The surface this nanobody covers is a helical stretch of prefoldin subunit beta from an unclassified Methanosphaera. Acidic side chains lie at one end, basic ones toward the other, and a methionine and an isoleucine form a greasy patch between them.

Target sequence: MDMPQNVQEQLNQFQQVQQQAQSIAMQKQTVTLQINEAKKALDELSKTDDDRDVYRTSGPLLIKTTKADSESELKDNIEMLEIRQKTIEKQEKRIASRLEELQESLQSAMNQMQQ

Starting nanobody: QVQLQESGGGLVQAGGSLRLSCAASERSLNDYIFGWFRQGPGKEREFAAAIIVLVDATYYADSVKGRFTISRDNDKNTVYLQMNSLKPDDTAVYYCAAQPLSQLTSLRRPSGYDYWGQGTQVTVSS

Folding the sequences together gives this model.
């Protein structure tokens, strides 16, 4: 019984939001890597001769396709990944603001315990 | 469950402008992606524009880029499509559509969108 119950609640909330911040940072890193890999693949494909055989996987099958279709698919995938990146960055900012609020509330509550 | 209602269609001369509105029943537009699709006579429904409200990101079909602008008013729960420099080829029924941002599967395909309005006719005369 060393802490008031409202201080313990704020500490628990702070720890929960901190775990959320770590999770979103990991998601951001993953999406950033996926975007970079897809852009590199698109760049390498753009340097490939138009007549080179291009293949995609479809379950157990390897299906011949074209350079043009592959570039279109990569561009679509990059667009989708960039949307995810933007939404993750917005969520990251909201979580960071929440952490600042909880830190200030916790500091204020801790200061009031010093009487 | 989002309900969508388009308005603002009509007859306009080539080179003219028209503004479509899409009123949404949902109070928070931030959770959704809104798209405008159009279906011309004898054609399949095709993508025109989309907006991701949370991050204010907009996307356009090549055929309308530079002429159409998608926007929103969160206070009115409304999405807009400003159409400038209209051509006869823009004649179509225009549909407002929505999909949850958390469940994004396709931005530009009709199959990615779960909720649809009933459409508004736009006719561009020469």
């Amino acid at each position: 019984m060393d802490m008031p119950q409202n201080v313990q609640e704020q500490l628990n909330q702070f720890q929960q939001v901190q775990q959320q911040a770590q999770s979103i940072a990991m998601q951001k890193q993953t999406v950033t890597l996926q975007i970079n890999e897809a852009k590199k693949a698109l760049d390498e494909l753009s340097k490939t001769d138009d007549d080179r055989d291009v293949y995609r996987t479809s379950g157990p099958l390897l299906i011949k396709t074209t350079k043009a279709d592959s570039e279109s698919e990569l561009k679509d995938n990059i667009e989708m990944l960039e949307i995810r990146q933007k939404t993750i960055e917005k969520q990251e900012k909201r979580i960071a603001s929440r952490l600042e609020e909880l830190q200030e509330s916790l500091q204020s509550a801790m200061n009031q315990m010093q009487q | 469950q989002v309900q969508l209602q388009e308005s603002g269609g009509g007859l306009v001369q080539a080179g003219g402008s028209l503004r479509l509105s899409c009123a949404a029943s949902e109070r928070s537009l931030n959770d959704y992606i809104f798209g405008w699709f159009r279906q011309g006579p004898g054609k399949e429904r095709e993508f025109a524009a989309a907006i991701i409200v949370l991050v204010d990101a907009t996307y356009y079909a090549d055929s309308v880029k530079g002429r159409f602008t998608i926007s929103r008013d969160n206070d009115k729960n409304t999405v807009y499509l400003q159409m400038n420099s209209l051509k006869p080829d823009d004649t179509a029924v225009y549909y407002c559509a929505a999909q949850p941002l958390s469940q994004l599967t396709s931005l530009r395909r009709p199959s990615g969108y779960d909720y649809w309005g009933q459409g508004t006719q736009v006719t561009v005369s020469s």

All structures and binding outcomes here are computational predictions, and none has been measured. Residues are numbered sequentially along each chain, without an antibody numbering scheme.

At the start, the binder's Ile52 and Tyr59 in the CDR2 loop join Leu104 and Leu107 in CDR3 around target Ile83. Binder Leu54 and Val55 rest against target lysines, while Arg108 forms a salt bridge with target Glu79. Each variant is built from, and compared with, the best design so far, called the parent.

After Thr105→Ser and Arg108→Ile, does the binder hold the target more or less tightly?

Result: Far less tightly, the prediction suggests. In the parent's CDR3, Thr105 grazes target Met80 and Arg108 pairs with target Glu79, but the variant cannot be placed reliably. Isoleucine cannot form that salt bridge, a plausible cause, though the edits are not separated.

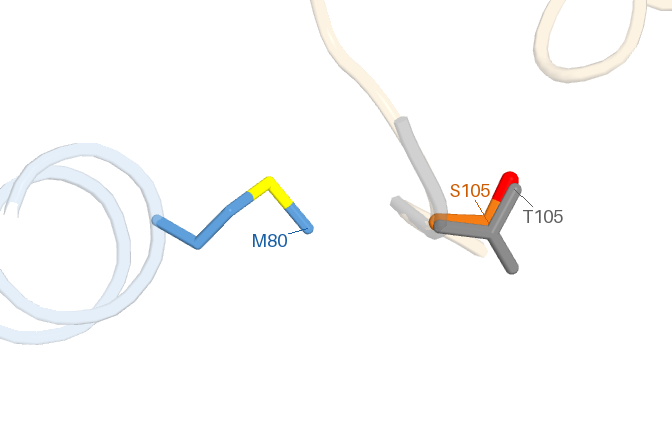
Thr105→Ser near target Met80, overlaid on the parent's pose, with the old side chain gray, the new one orange and the target blue. The close-ups each come from a single predicted structure, whose polar contacts are dashed; the text goes by what most predictions agree on, which may be fewer bonds.

Where does the variant with Asn30→Ser, Thr105→Val and Ser106→Ala land relative to the parent?

Result: Above it in predicted binding, so it becomes the parent. Position 30 in CDR1 makes no lasting contact, and 105 and 106 only brush target Met80, before and after. Less polar side chains may suit a neighbouring methionine, but the contacts do not explain the gain.

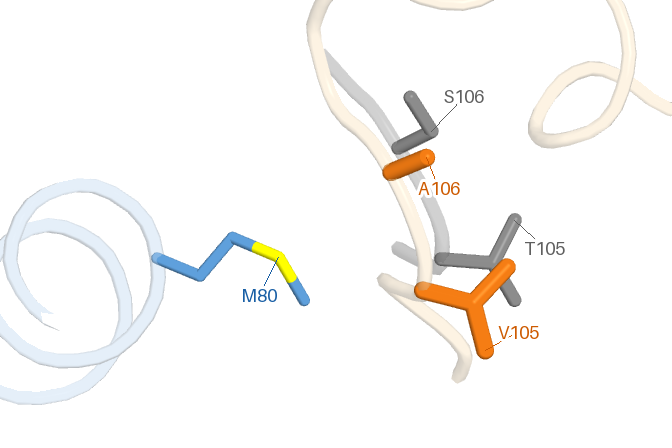
Thr105→Val and Ser106→Ala beside target Met80.

Are Leu54→Glu, Leu101→Thr and Val105→Tyr likely to hurt the interaction?

Result: No, predicted binding stays about the same, and the parent is kept. In CDR2, Glu54 trades leucine's packing against target Thr87 and Lys90 for a backbone hydrogen bond to Lys90 and a salt bridge with Arg94. In CDR3, Thr101 loses most of leucine's contact with target Thr87, while position 105 still skims Met80. Gains and losses may cancel.

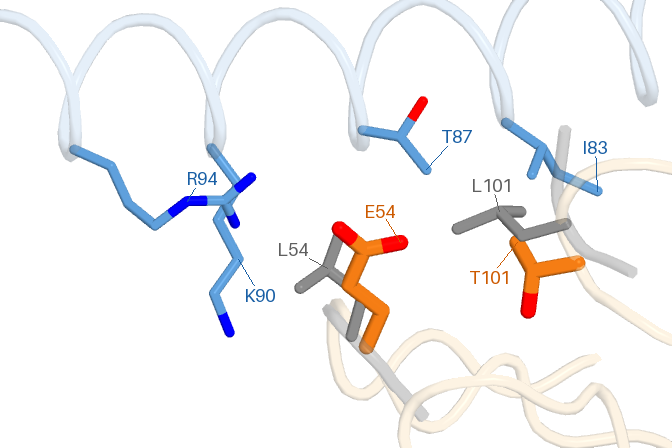
Leu54→Glu and Leu101→Thr with target Ile83, Thr87, Lys90 and Arg94.

What do Val55→Tyr and Arg108→Lys do to affinity?

Result: They sharply reduce predicted affinity, leaving no convincing binding mode. Binder Val55 sits against target Lys86, Thr87 and Lys90, where tyrosine may be too large. Lysine keeps the charge at 108 but lacks arginine's reach and forked tip for engaging target Glu79. Either edit could be responsible.

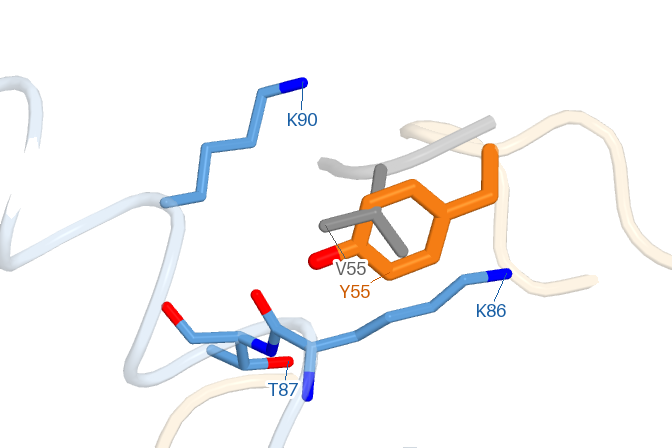
Val55→Tyr with target Lys86, Thr87 and Lys90.

With Ile52→Phe alone, is binding tighter or looser?

Result: Much looser, as modelled. Binder Ile52 lies against target Ile83 in the middle of the interface, and with phenylalanine the nanobody has no dependable placement. The rigid ring probably needs more room than this spot offers.

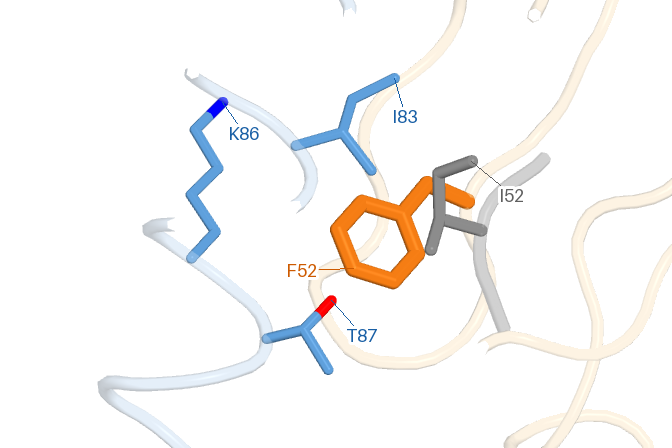
Ile52→Phe with target Ile83, Lys86 and Thr87.

Where do Ile52→Glu, Ala57→Leu and Leu101→Glu leave the design?

Result: Far below the parent in predicted binding, with its position on the target uncertain. In the parent, Ile52 meets target Ile83, Leu101 meets Thr87, and Ala57 in CDR2 just reaches Lys86. Burying charges at two packing positions is likely costly, although the added bulk at 57 could also matter.

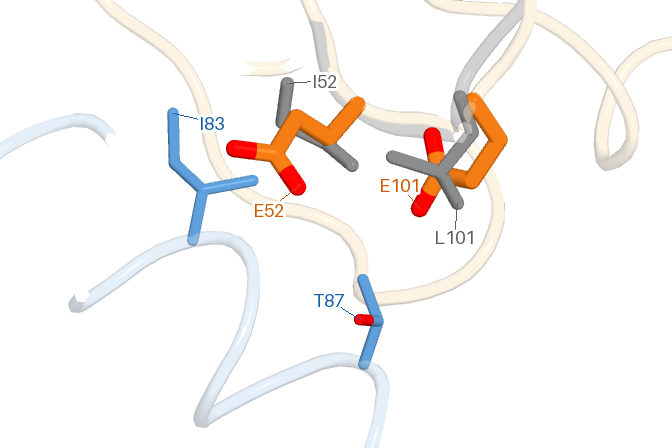
Leu101→Glu and Ile52→Glu overlaid on the parent's pose, with target Ile83 and Thr87.

Is Leu54→Phe likely to hurt the interaction?

Result: No, it is predicted to help, and this variant becomes the parent. Phe54 keeps leucine's contacts with target Thr87 and Lys90, extends to Gln91 and Arg94, and adds a backbone hydrogen bond to Lys90. The broad ring plausibly suits the carbon stems of these long polar side chains, outweighing binder Val55's lost contact with Lys90.

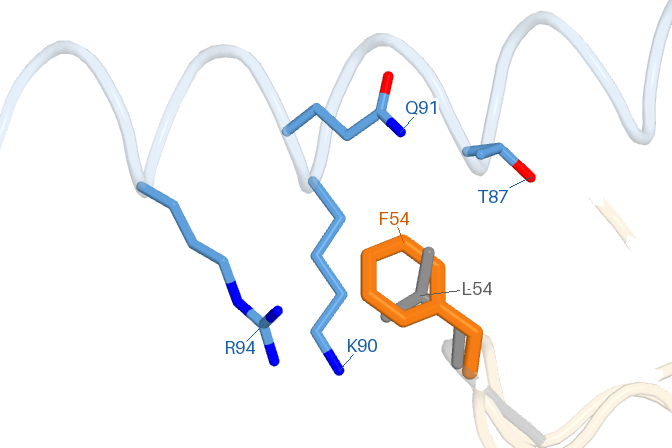
Leu54→Phe with target Thr87, Lys90, Gln91 and Arg94.

What does Ala106→Ser do to affinity?

Result: It leaves predicted affinity about where it was, so the parent stays. Position 106 loses its faint touch on target Met80, while binder Arg109 gains a salt bridge with target Asp76. At the edge of the site, competition from water may make that pairing worth little.

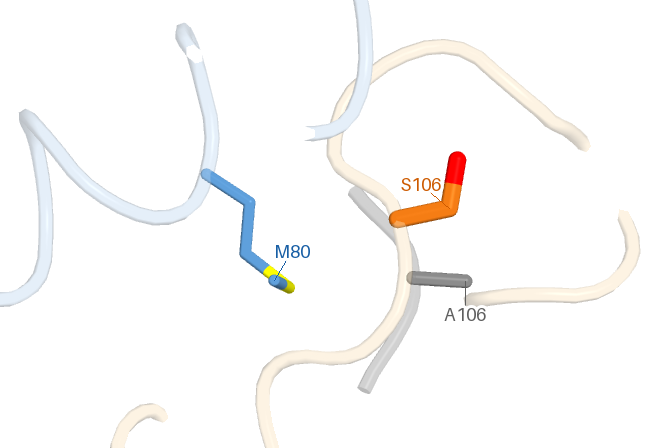
Ala106→Ser near target Met80.

After Phe54→Leu and Arg109→Asn, does the nanobody bind more or less strongly?

Result: Far less strongly, by prediction. Leu54 retains target Thr87 and Lys90 but gives up Gln91, Arg94 and the hydrogen bond. Asn109 in CDR3 loses arginine's slight contact with target Asp76. Undoing the phenylalanine gain probably explains part of the drop, and removing a positive charge near the acidic end may add to it.

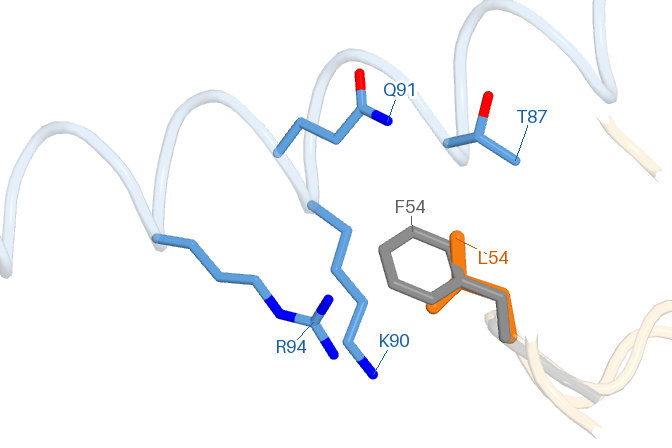
Phe54→Leu with target Thr87, Lys90, Gln91 and Arg94.

How does the Leu107→Ile variant stand against the parent?

Result: Below it in computed binding. Both side chains press against target Ile83, and binder Arg109 even gains its bridge to Asp76, so the contacts offer no clear explanation. Isoleucine branches closer to the backbone and may fit this part of CDR3 less comfortably.

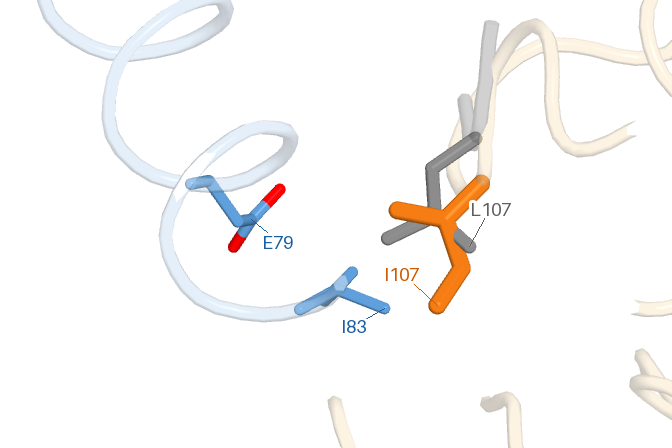
Leu107→Ile with target Glu79 and Ile83.

Should we expect Gln103→Glu to hurt the interaction?

Result: No, the modelled interaction is essentially unchanged, and the edit is not kept. Neither side chain at this CDR3 position engages the target consistently, so the new charge presumably faces water.

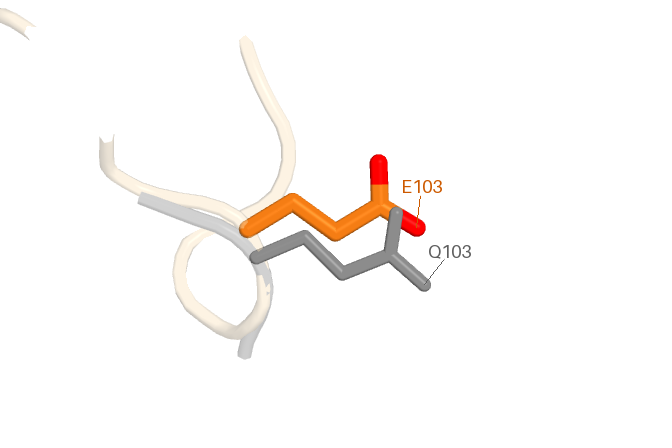
Gln103→Glu, with no target residue near enough to draw.

What does Ser28→Thr do to affinity?

Result: Little or nothing, according to the prediction, and the parent stands. This CDR1 position has no stable target contact before or after, which probably leaves the extra methyl group nothing to contribute.

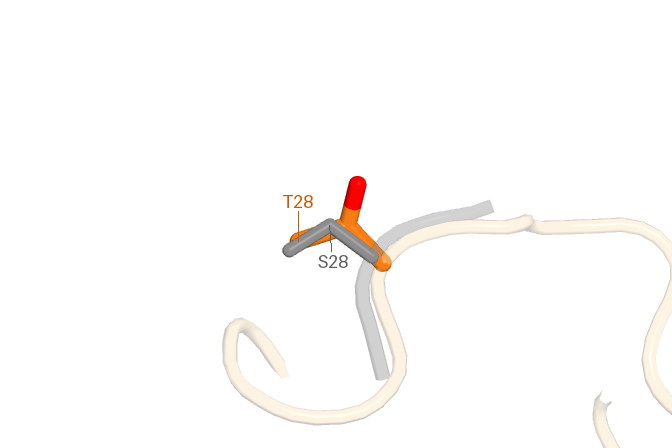
Ser28→Thr, with no target residue within drawing range.

After Phe54→Met, Leu107→Tyr and Arg108→Leu, is the binder's grip firmer or weaker?

Result: The predicted grip is much weaker, and no trustworthy arrangement emerges. The edits remove the ring covering target Thr87, Lys90, Gln91 and Arg94, add bulk where Leu107 meets target Ile83, and erase the charge paired with Glu79. The loss cannot be pinned on any one.

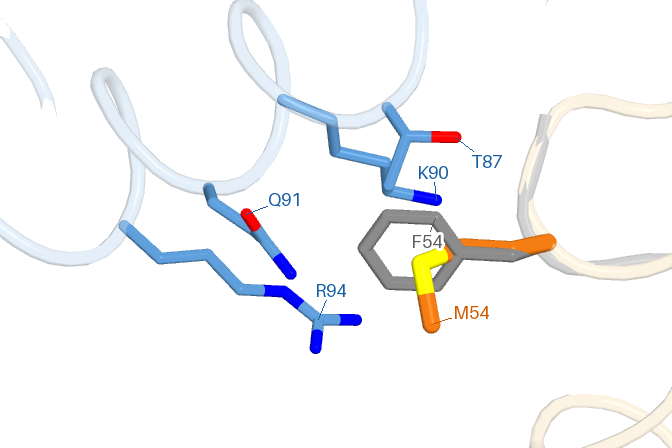
Phe54→Met overlaid on the parent's pose, with target Thr87, Lys90, Gln91 and Arg94.

Where does the variant with Ile52→Val and Ala106→Ser land?

Result: Above the parent in predicted binding, and both edits are carried forward. Val52 still meets target Ile83, while Ser106 lets go of Met80. Binder Val55 regains target Lys90, and Arg108 now lies against Glu79 as well as pairing with it. Since Ala106→Ser alone is neutral, valine is the likelier source of the gain, perhaps because a smaller side chain lets the loops settle closer.

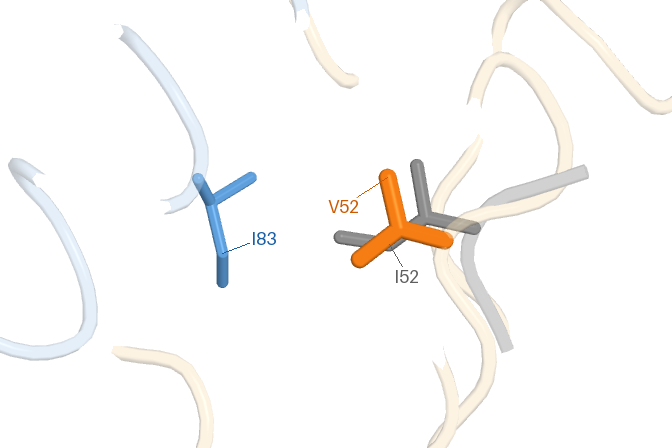
Ile52→Val beside target Ile83.

Are Tyr59→Asn, Leu101→Phe and Leu107→Phe likely to hurt the interaction?

Result: Yes, they are predicted to hurt it badly, leaving no clear docking position. In the parent, Tyr59 and Leu107 both cover target Glu79 and Ile83, while Leu101 lightly touches Ile83 and Thr87. Asparagine may leave a gap, and the new rings may crowd the centre.

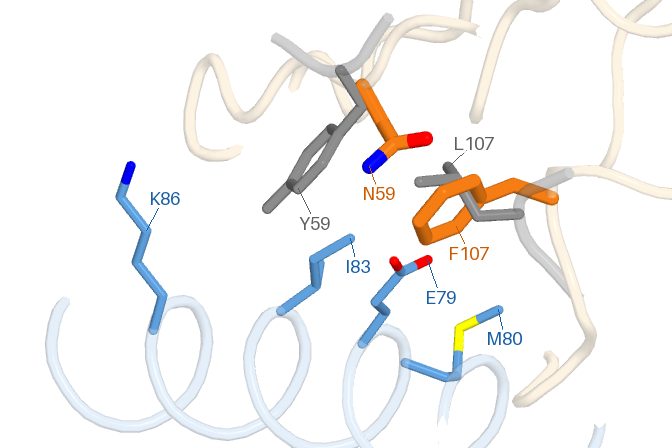
Leu107→Phe and Tyr59→Asn with target Glu79, Met80, Ile83 and Lys86.

What do Leu101→Phe and Arg108→Trp do to affinity?

Result: They greatly lower the expected affinity, and the complex cannot be modelled with confidence. Tryptophan cannot replace Arg108's salt bridge to target Glu79, and phenylalanine enlarges a side chain that only grazes Ile83 and Thr87. Both variants carrying Phe101 fare poorly, so the lost charge need not be the whole story.

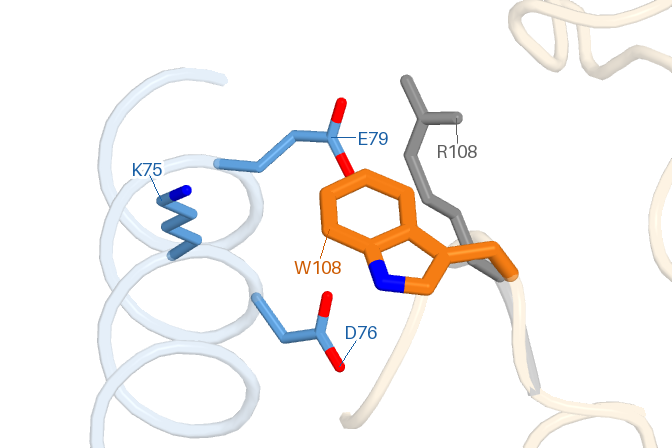
Arg108→Trp overlaid on the parent's pose, with target Lys75, Asp76 and Glu79.

The best design overall carries Asn30→Ser, Ile52→Val, Leu54→Phe and Thr105→Val, with position 106 back at its original serine. It is predicted to bind far better than the start, with moderate confidence in the modelled interface.

Final nanobody: QVQLQESGGGLVQAGGSLRLSCAASERSLSDYIFGWFRQGPGKEREFAAAIVVFVDATYYADSVKGRFTISRDNDKNTVYLQMNSLKPDDTAVYYCAAQPLSQLVSLRRPSGYDYWGQGTQVTVSS

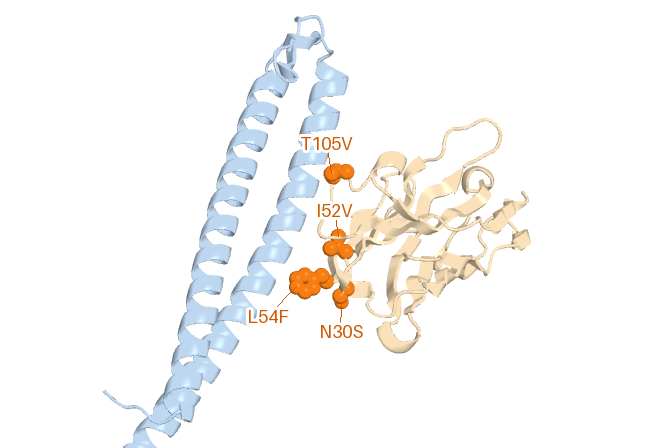
The whole final complex, with the target pale blue, the binder pale orange and side chains that differ from the start as orange spheres.

Against this target, the predictions favor a snug hydrophobic cluster around target Ile83, made of binder Val52, Tyr59, Leu104 and Leu107. Leu104 also covers target Met80 and makes a backbone hydrogen bond to Arg84. Shape matters in this cluster: position 52 does best with a small branched side chain and poorly with phenylalanine, and 107 prefers leucine to isoleucine.

Toward the basic end, they favor an aromatic ring at binder position 54, spanning target Thr87, Lys90, Gln91 and Arg94, with compact Val55 alongside. At the acidic end, they favor keeping binder Arg108 opposite target Glu79 and Arg109 opposite Asp76. Every variant replacing either arginine fares far worse, though always in company with other edits. Conservative edits at binder positions 28 and 103 offer little, and the main things to avoid appear to be crowding the centre, burying charge there and giving up those arginines.